# Side-chain swaps in a nanobody against a DUF3052 protein

The target was a DUF3052 family protein from Chloroflexota.

Target sequence: MDNPLAKKLLIRSGSRLLVRNAPPGYLEKLEPLPDGVQLLTTVEGTFDVVLLFVHNKAEVDALALESTLAARRGGVVWLIYPKKSQNAQTDINRDTGWEVLWDAGWVGIAIVAIDDAWAALRFRPASDVKRSPNSTLR

Starting nanobody, numbered sequentially rather than by an antibody scheme: QVQLQESGGGLVQPGGSLRLSCAASGSISYNFLIGWYRQAPGKQREPVAISIGLNYTDYAEPVKGRFTISRDNAQNKVYLQMNSLKPEDTAVYYCWLEDLASGRDSWGQGTQVTVSS

In silico complex, binder last:
Amino acid sequence: MDNPLAKKLLIRSGSRLLVRNAPPGYLEKLEPLPDGVQLLTTVEGTFDVVLLFVHNKAEVDALALESTLAARRGGVVWLIYPKKSQNAQTDINRDTGWEVLWDAGWVGIAIVAIDDAWAALRFRPASDVKRSPNSTLR
Amino acid sequence: QVQLQESGGGLVQPGGSLRLSCAASGSISYNFLIGWYRQAPGKQREPVAISIGLNYTDYAEPVKGRFTISRDNAQNKVYLQMNSLKPEDTAVYYCWLEDLASGRDSWGQGTQVTVSS
């Protein structure tokens, strides 16, 4: 059976998957992955899906841009951060702490709870989300 | 749910300027899409300007070069600077926000802009 977490994170069969800065033991929680997924923890080429764990804004500032650049064009980028129940001292949440990504033209567009301790916020280039004033808006 | 209130509308002569403001009741971030729409009497509501994230903006053709959308997230404010106003800009202007993470949106009540001599 495929792990429900892989479906939530848009990890498809045959994907190249980067997982950076994961807490100890977390990689096992991703198993079983869809068939043919190649999981790496270091940047080698580009990836279909990138998971970057960050505990606080300092880690976002240090790691987030390099990690987004590791995704192929149109790839999936998740910034995974602790829920307040897990880390009351964190200075990030879904709306706070992402300045380095915002400055680089990225926006948070979806959030999923991946477990009791962690939430995942998907980032995409703003140009991929754009809504033209000359087209129908929702 | 964020509530929005526009202000800054009024009567202005052709060629004049107005700055519309939109106050949001809760915190906004760059993960919110912001936009302005307008509706002239007897016409359909139409989009005027949008801003997505820090760096992406787009404008309806009739207002390009004359209108500028902006925001101040620290003050929970969204703005539309309208320069070189023309009578055809006469409309009720509406502020709109979408929380991109949740897909939820909110509309303001509208503010009247009238351009006439």

None of these binders was made or assayed, so all structures and binding effects are predictions.

## Step 1: D58→Y

The binder's D58, in CDR2, rested against target P133. With tyrosine there, the design was far less likely to bind, by the model, and had no reliable pose. Either the added bulk or the lost charge could have been responsible.

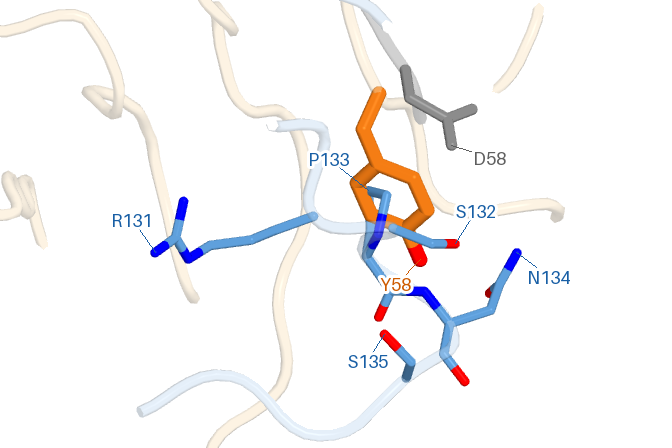
D58→Y overlaid on the earlier pose near target R131 and P133, with the old side chain gray, the new one orange and target residues blue. Dashes in these pictures mark polar contacts in a single prediction; a bond that most other predictions lack is treated as absent in the text.

## Step 2: A101→I and D105→E

In CDR3, A101 touched target R94, while D105 only grazed target R138. The model rated the double swap more likely to bind, and it became the baseline.

I101 kept R94 and reached target G108, I109, A110, I111 and L121, while the neighboring binder residue L100 gained target V107 and I109. E105 made no lasting contact. Covering this largely hydrophobic strand surface plausibly helped, though neither swap was made alone.

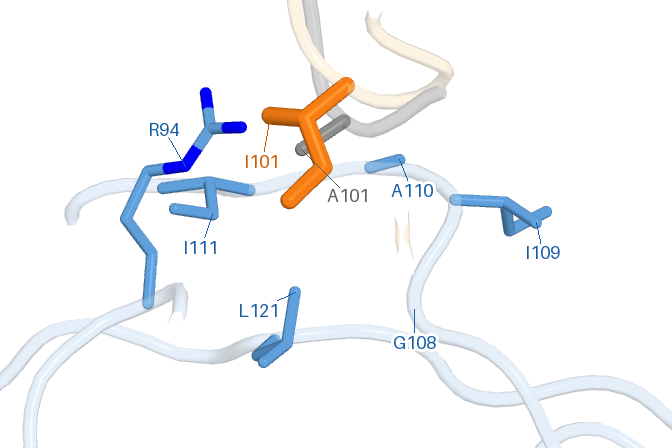
A101→I beside target R94, G108 to I111, and L121.

## Step 3: I101→T

Threonine replaced the isoleucine spanning target R94, G108 to I111, and L121. Predicted binding became less likely, so I101 stayed. T101 lost G108 and L121, and binder S29 lost its hydrogen bond to target D95. The patch seemed to prefer a larger, nonpolar side chain.

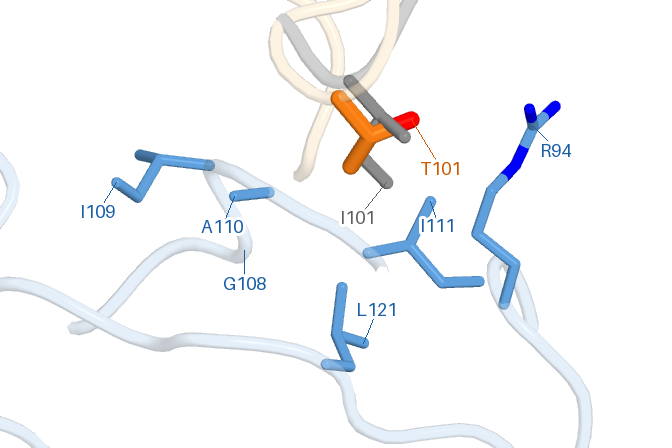
I101→T with target R94, G108 to I111, and L121.

## Step 4: L100→V

L100 in CDR3 lay against target V107, I109 and V129. The valine variant was about as likely to bind, by the model, and was not kept.

V100 held I109 and V129 but lost V107, which binder I52 picked up. Framework Y37 gained a hydrogen bond to target R131, while binder S29 and I101 lost target W102 and L121, respectively. These changes may have canceled out.

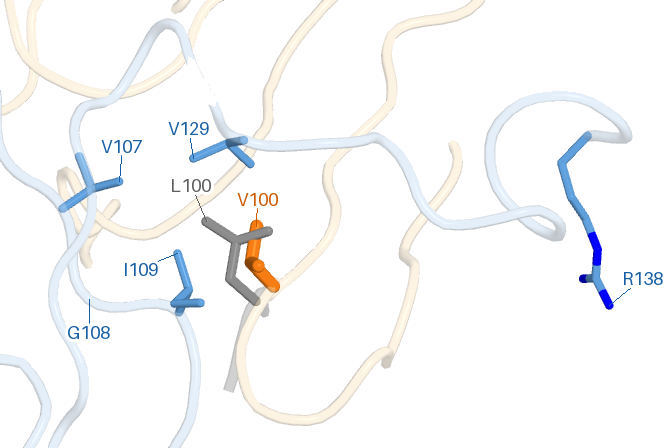
L100→V near target V107, I109 and V129.

## Step 5: I52→F

I52 in CDR2 contacted target A126 and V129. Phenylalanine made binding less likely in the model and was dropped. The ring kept both contacts and added target V107 and K130, with further gains elsewhere, so the contacts did not explain the decline.

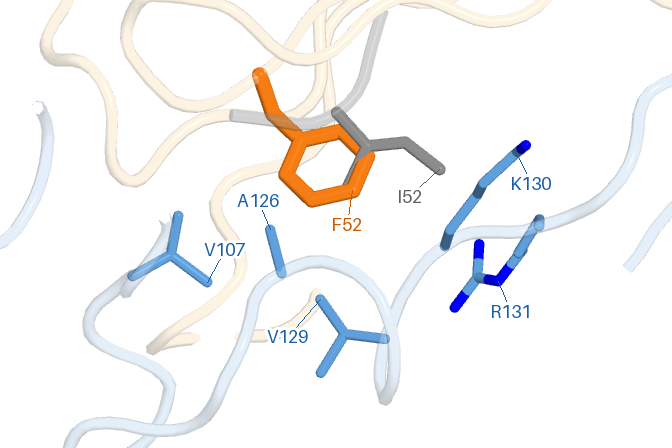
I52→F among target V107, A126, V129 and K130.

## Step 6: Y30→D and D58→E

Y30 in CDR1 leaned on target W102, and binder D58 now lay against target R131. Swapped together, they left the design far less likely to bind, by the model, with no dependable pose. Putting a charge in place of a ring beside tryptophan was a plausible cause, but E58 could have contributed.

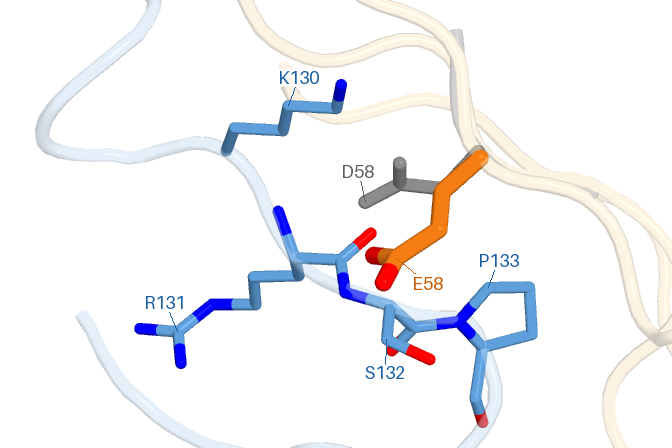
D58→E overlaid on the earlier pose near target K130 to P133.

## Step 7: N31→L

N31 in CDR1 hydrogen-bonded to target W102 and to the backbone of target R94 and G108. The model judged the leucine variant less likely to bind and could not place it confidently. Leucine's side chain cannot form those bonds, which probably accounted for the loss.

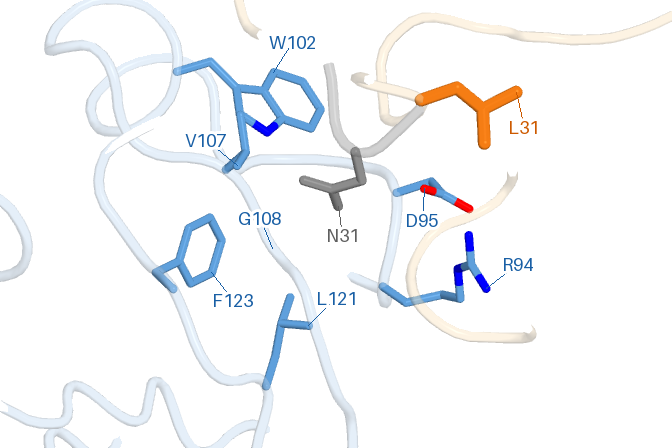
N31→L overlaid on the earlier pose near target R94, W102 and G108.

## Step 8: L33→F and I52→Y

L33 in CDR1 touched target V129 and R131, and binder I52 touched target A126 and V129. With both made aromatic, binding was predicted to be far less likely. No clear pose emerged; two rings around V129 may have crowded the site.

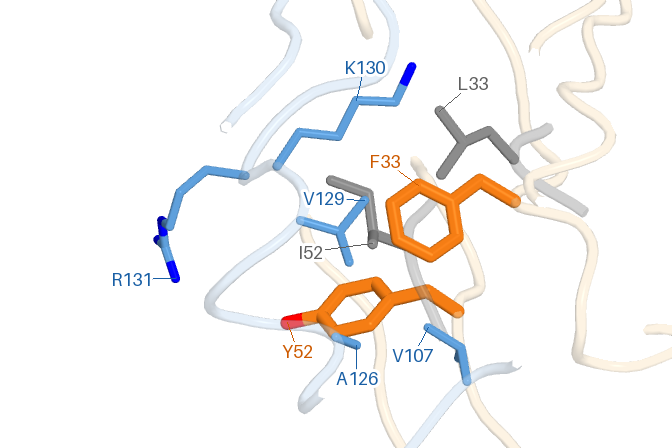
L33→F and I52→Y around target A126, V129 and R131.

## Step 9: I52→P and L100→V

Binder I52 and L100 shared target V129, with I52 also on A126 and L100 on V107 and I109. This pair of swaps came out far less likely to bind, by the model, and the pose was uncertain. Since L100→V alone had changed little, suspicion fell on proline, which may have distorted CDR2.

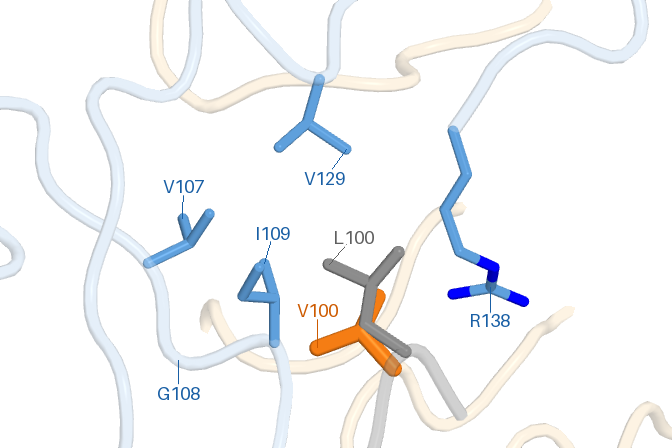
L100→V overlaid on the earlier pose near target V107, I109 and V129.

## Step 10: I52→R

Arginine replaced the isoleucine facing target A126 and V129. The model found binding far less likely and settled on no pose. A long, charged side chain probably suited this small nonpolar patch poorly. The step 2 design remained the baseline.

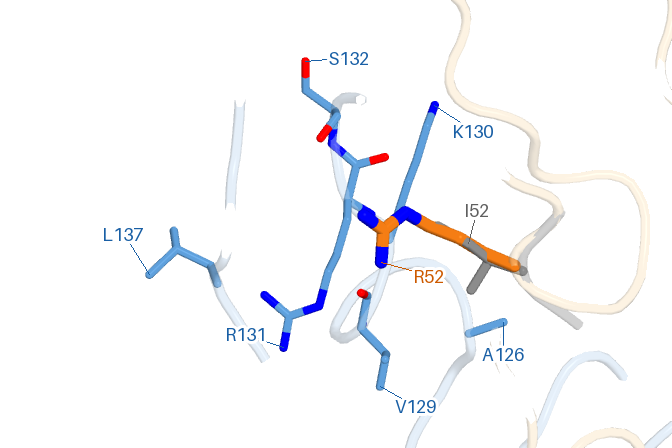
I52→R overlaid on the earlier pose near target A126, V129 and R131.

## Step 11: Y56→L

Y56 in CDR2 sat against the target's helical residues A126 and S127. With leucine, the design was more likely to bind, by the model, and became the baseline. L56 touched the same residues, but the pose shifted, so the smaller side chain may have let the nanobody seat better.

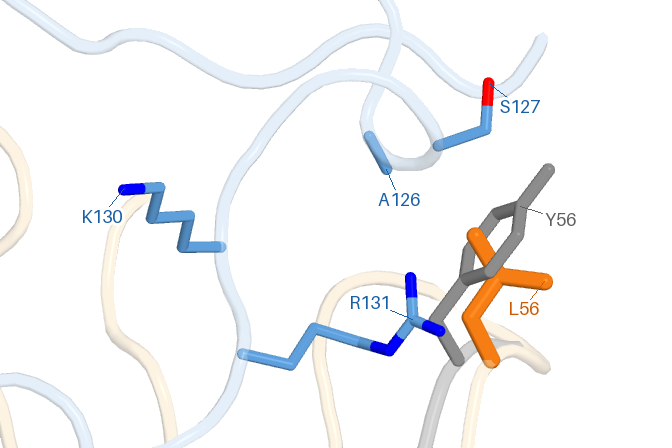
Y56→L beside target A126 and S127.

## Step 12: N31→Q

Binder N31 still hydrogen-bonded to target W102 and the backbone of R94 and G108. Lengthening it to glutamine made predicted binding far less likely, with no trustworthy pose. Together with the leucine result, this suggested that the site needed both an amide and asparagine's shorter reach.

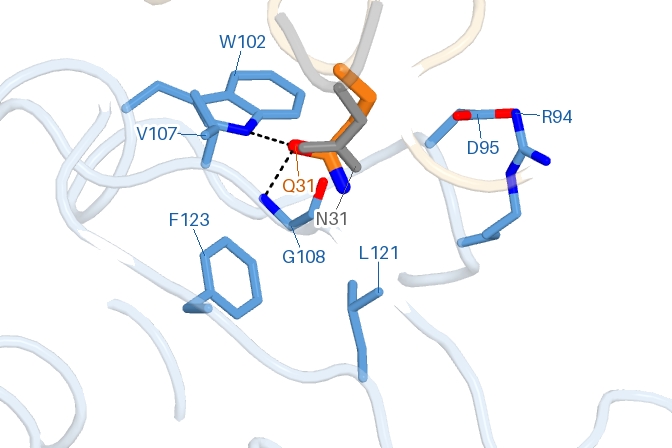
N31→Q with target R94, W102 and G108.

## Step 13: L33→Q

In this baseline, binder L33 contacted only target R131. Glutamine raised the modelled likelihood of binding and was carried forward. Q33 touched the same arginine, so the contacts offered no explanation, though a polar group may have been more comfortable beside that charged loop.

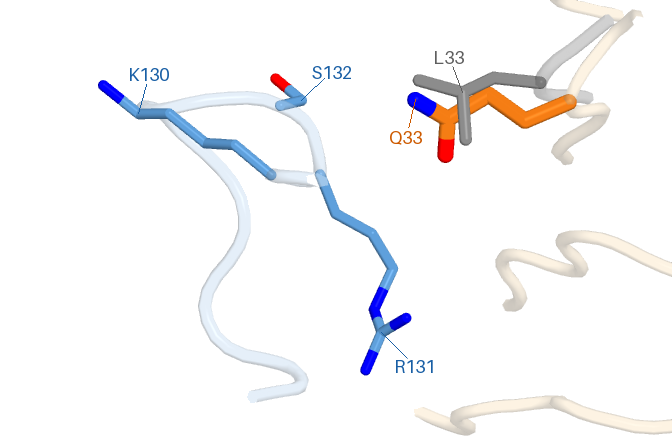
L33→Q next to target K130, R131 and S132.

## Step 14: Y30→D

Binder Y30, still against target W102, was swapped to aspartate on its own. By the model, this variant was far less likely to bind, and it could not be placed reliably. The swap was thus damaging without D58→E, probably because it removed the aromatic packing.

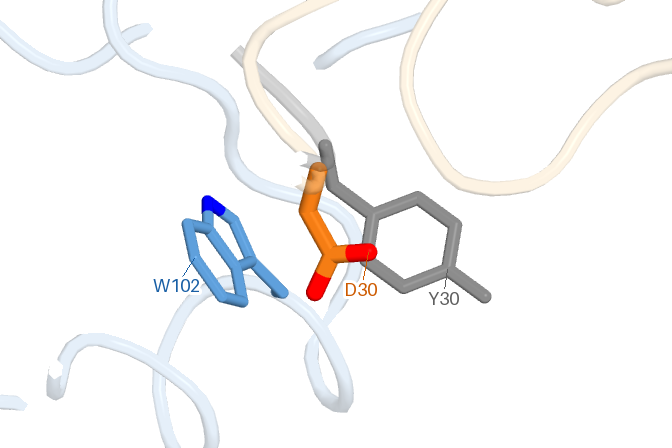
Y30→D overlaid on the earlier pose beside target W102.

## Step 15: I52→T

Binder I52 now touched target A126, V129 and R131. Threonine left the design far less likely to bind in the model, without a convincing pose. As larger, charged and smaller polar replacements had all fared worse, both isoleucine's shape and its hydrophobicity seemed to matter.

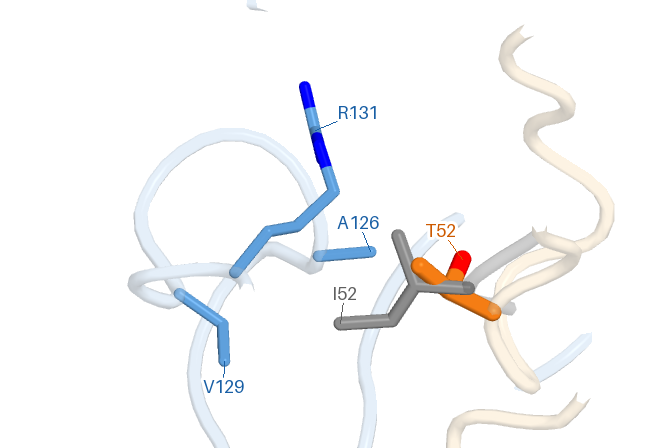
I52→T overlaid on the earlier pose near target A126, V129 and R131.

## Step 16: I101→T

This swap recurred on the newer baseline, where I101 still covered target R94, G108 to I111, and L121. Here the model made binding far less likely and gave no firm pose. That again pointed to a need for nonpolar bulk.

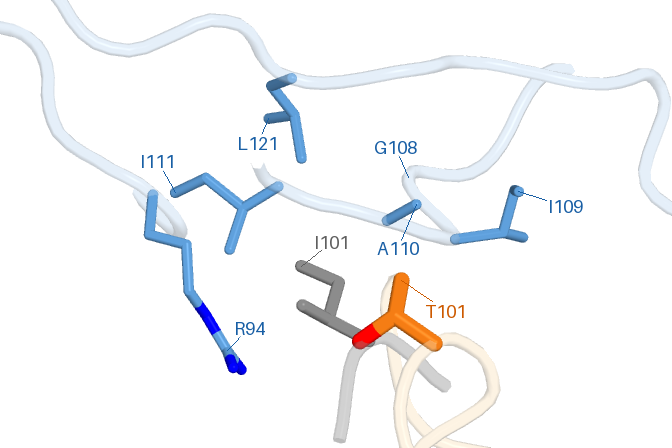
I101→T overlaid on the earlier pose near target R94, G108 to I111, and L121.

## Step 17: L54→N

L54 in CDR2 only brushed target W102 and D103. Asparagine left the predicted likelihood of binding about unchanged, so leucine stayed. N54 formed a hydrogen bond to D103, perhaps worth little more than the bonds to water it replaced.

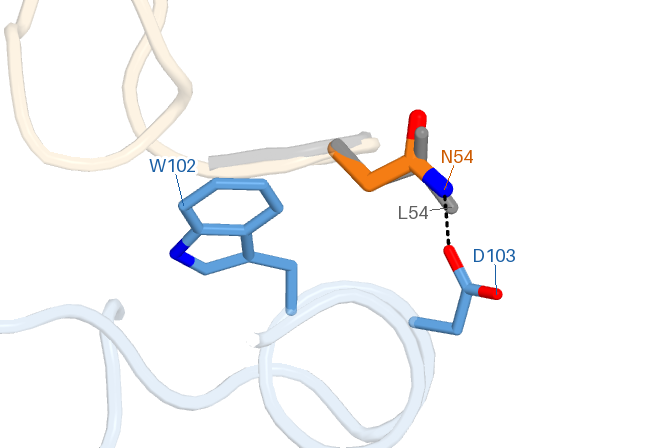
L54→N beside target W102 and D103.

## Step 18: E98→R

E98 in CDR3 had originally formed a salt bridge with target R131, but by now had no persistent contact. With its charge reversed, the design was more likely to bind, by the model, and became the baseline.

R98 hydrogen-bonded to the backbone of target K130 and R131. Binder Q33 also gained a bond to the R131 backbone, while I52 lost target A126. Reaching the loop's carbonyls apparently outweighed any repulsion from its positive side chains.

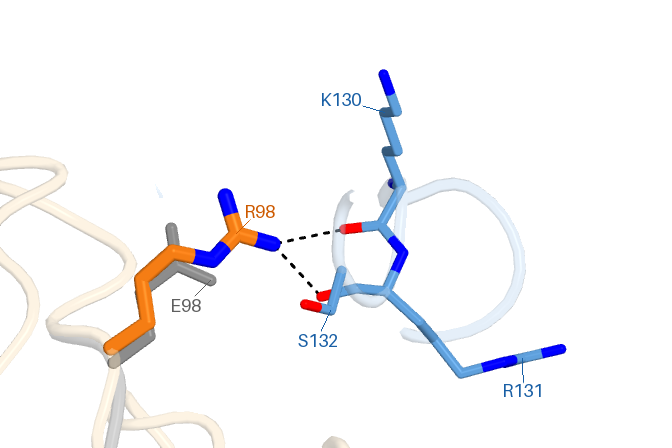
E98→R with target K130, R131 and S132.

## The resulting design

The best design carried L33→Q, Y56→L, E98→R, A101→I and D105→E. By the model, it was far more likely to bind than the starting nanobody, and its interface was predicted with confidence.

Final sequence: QVQLQESGGGLVQPGGSLRLSCAASGSISYNFQIGWYRQAPGKQREPVAISIGLNLTDYAEPVKGRFTISRDNAQNKVYLQMNSLKPEDTAVYYCWLRDLISGRESWGQGTQVTVSS

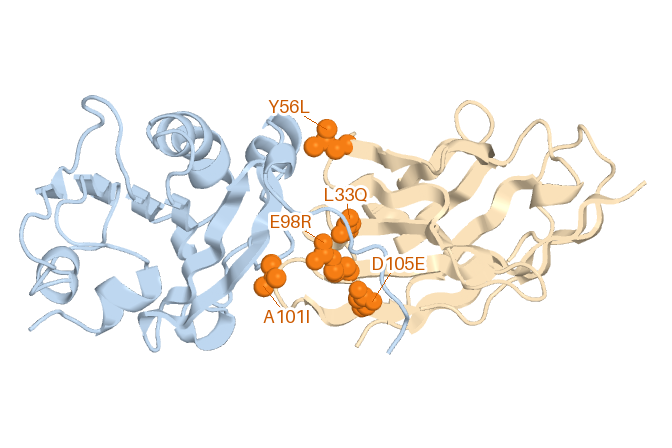
The final complex, with the target pale blue, the binder pale orange and the changed side chains as orange spheres.

## What this target wants from a binder

The predictions favored hydrophobic cover for the target's strands, with binder I101 over G108 to I111 and L121, and leucine or valine at 100 against I109. Around target W102, they favored the binder's aromatic Y30 and the short amide of N31. In CDR2, they favored aliphatic side chains: I52 on target V129, and L56 on target A126 and S127.

Along the target's K130 to S132 loop, the preference was for polar side chains that reached the backbone, as binder Q33 and R98 did. The final model also had salt bridges from binder D58 and D99 to target R131 and R94, respectively, though D99 was never varied.

The swaps to avoid, by these predictions, were aspartate at binder position 30, leucine or glutamine at 31, tyrosine at 58, threonine at 101, and the tried replacements for I52. Extra contacts alone, as with F52 or N54, did not make predicted binding more likely.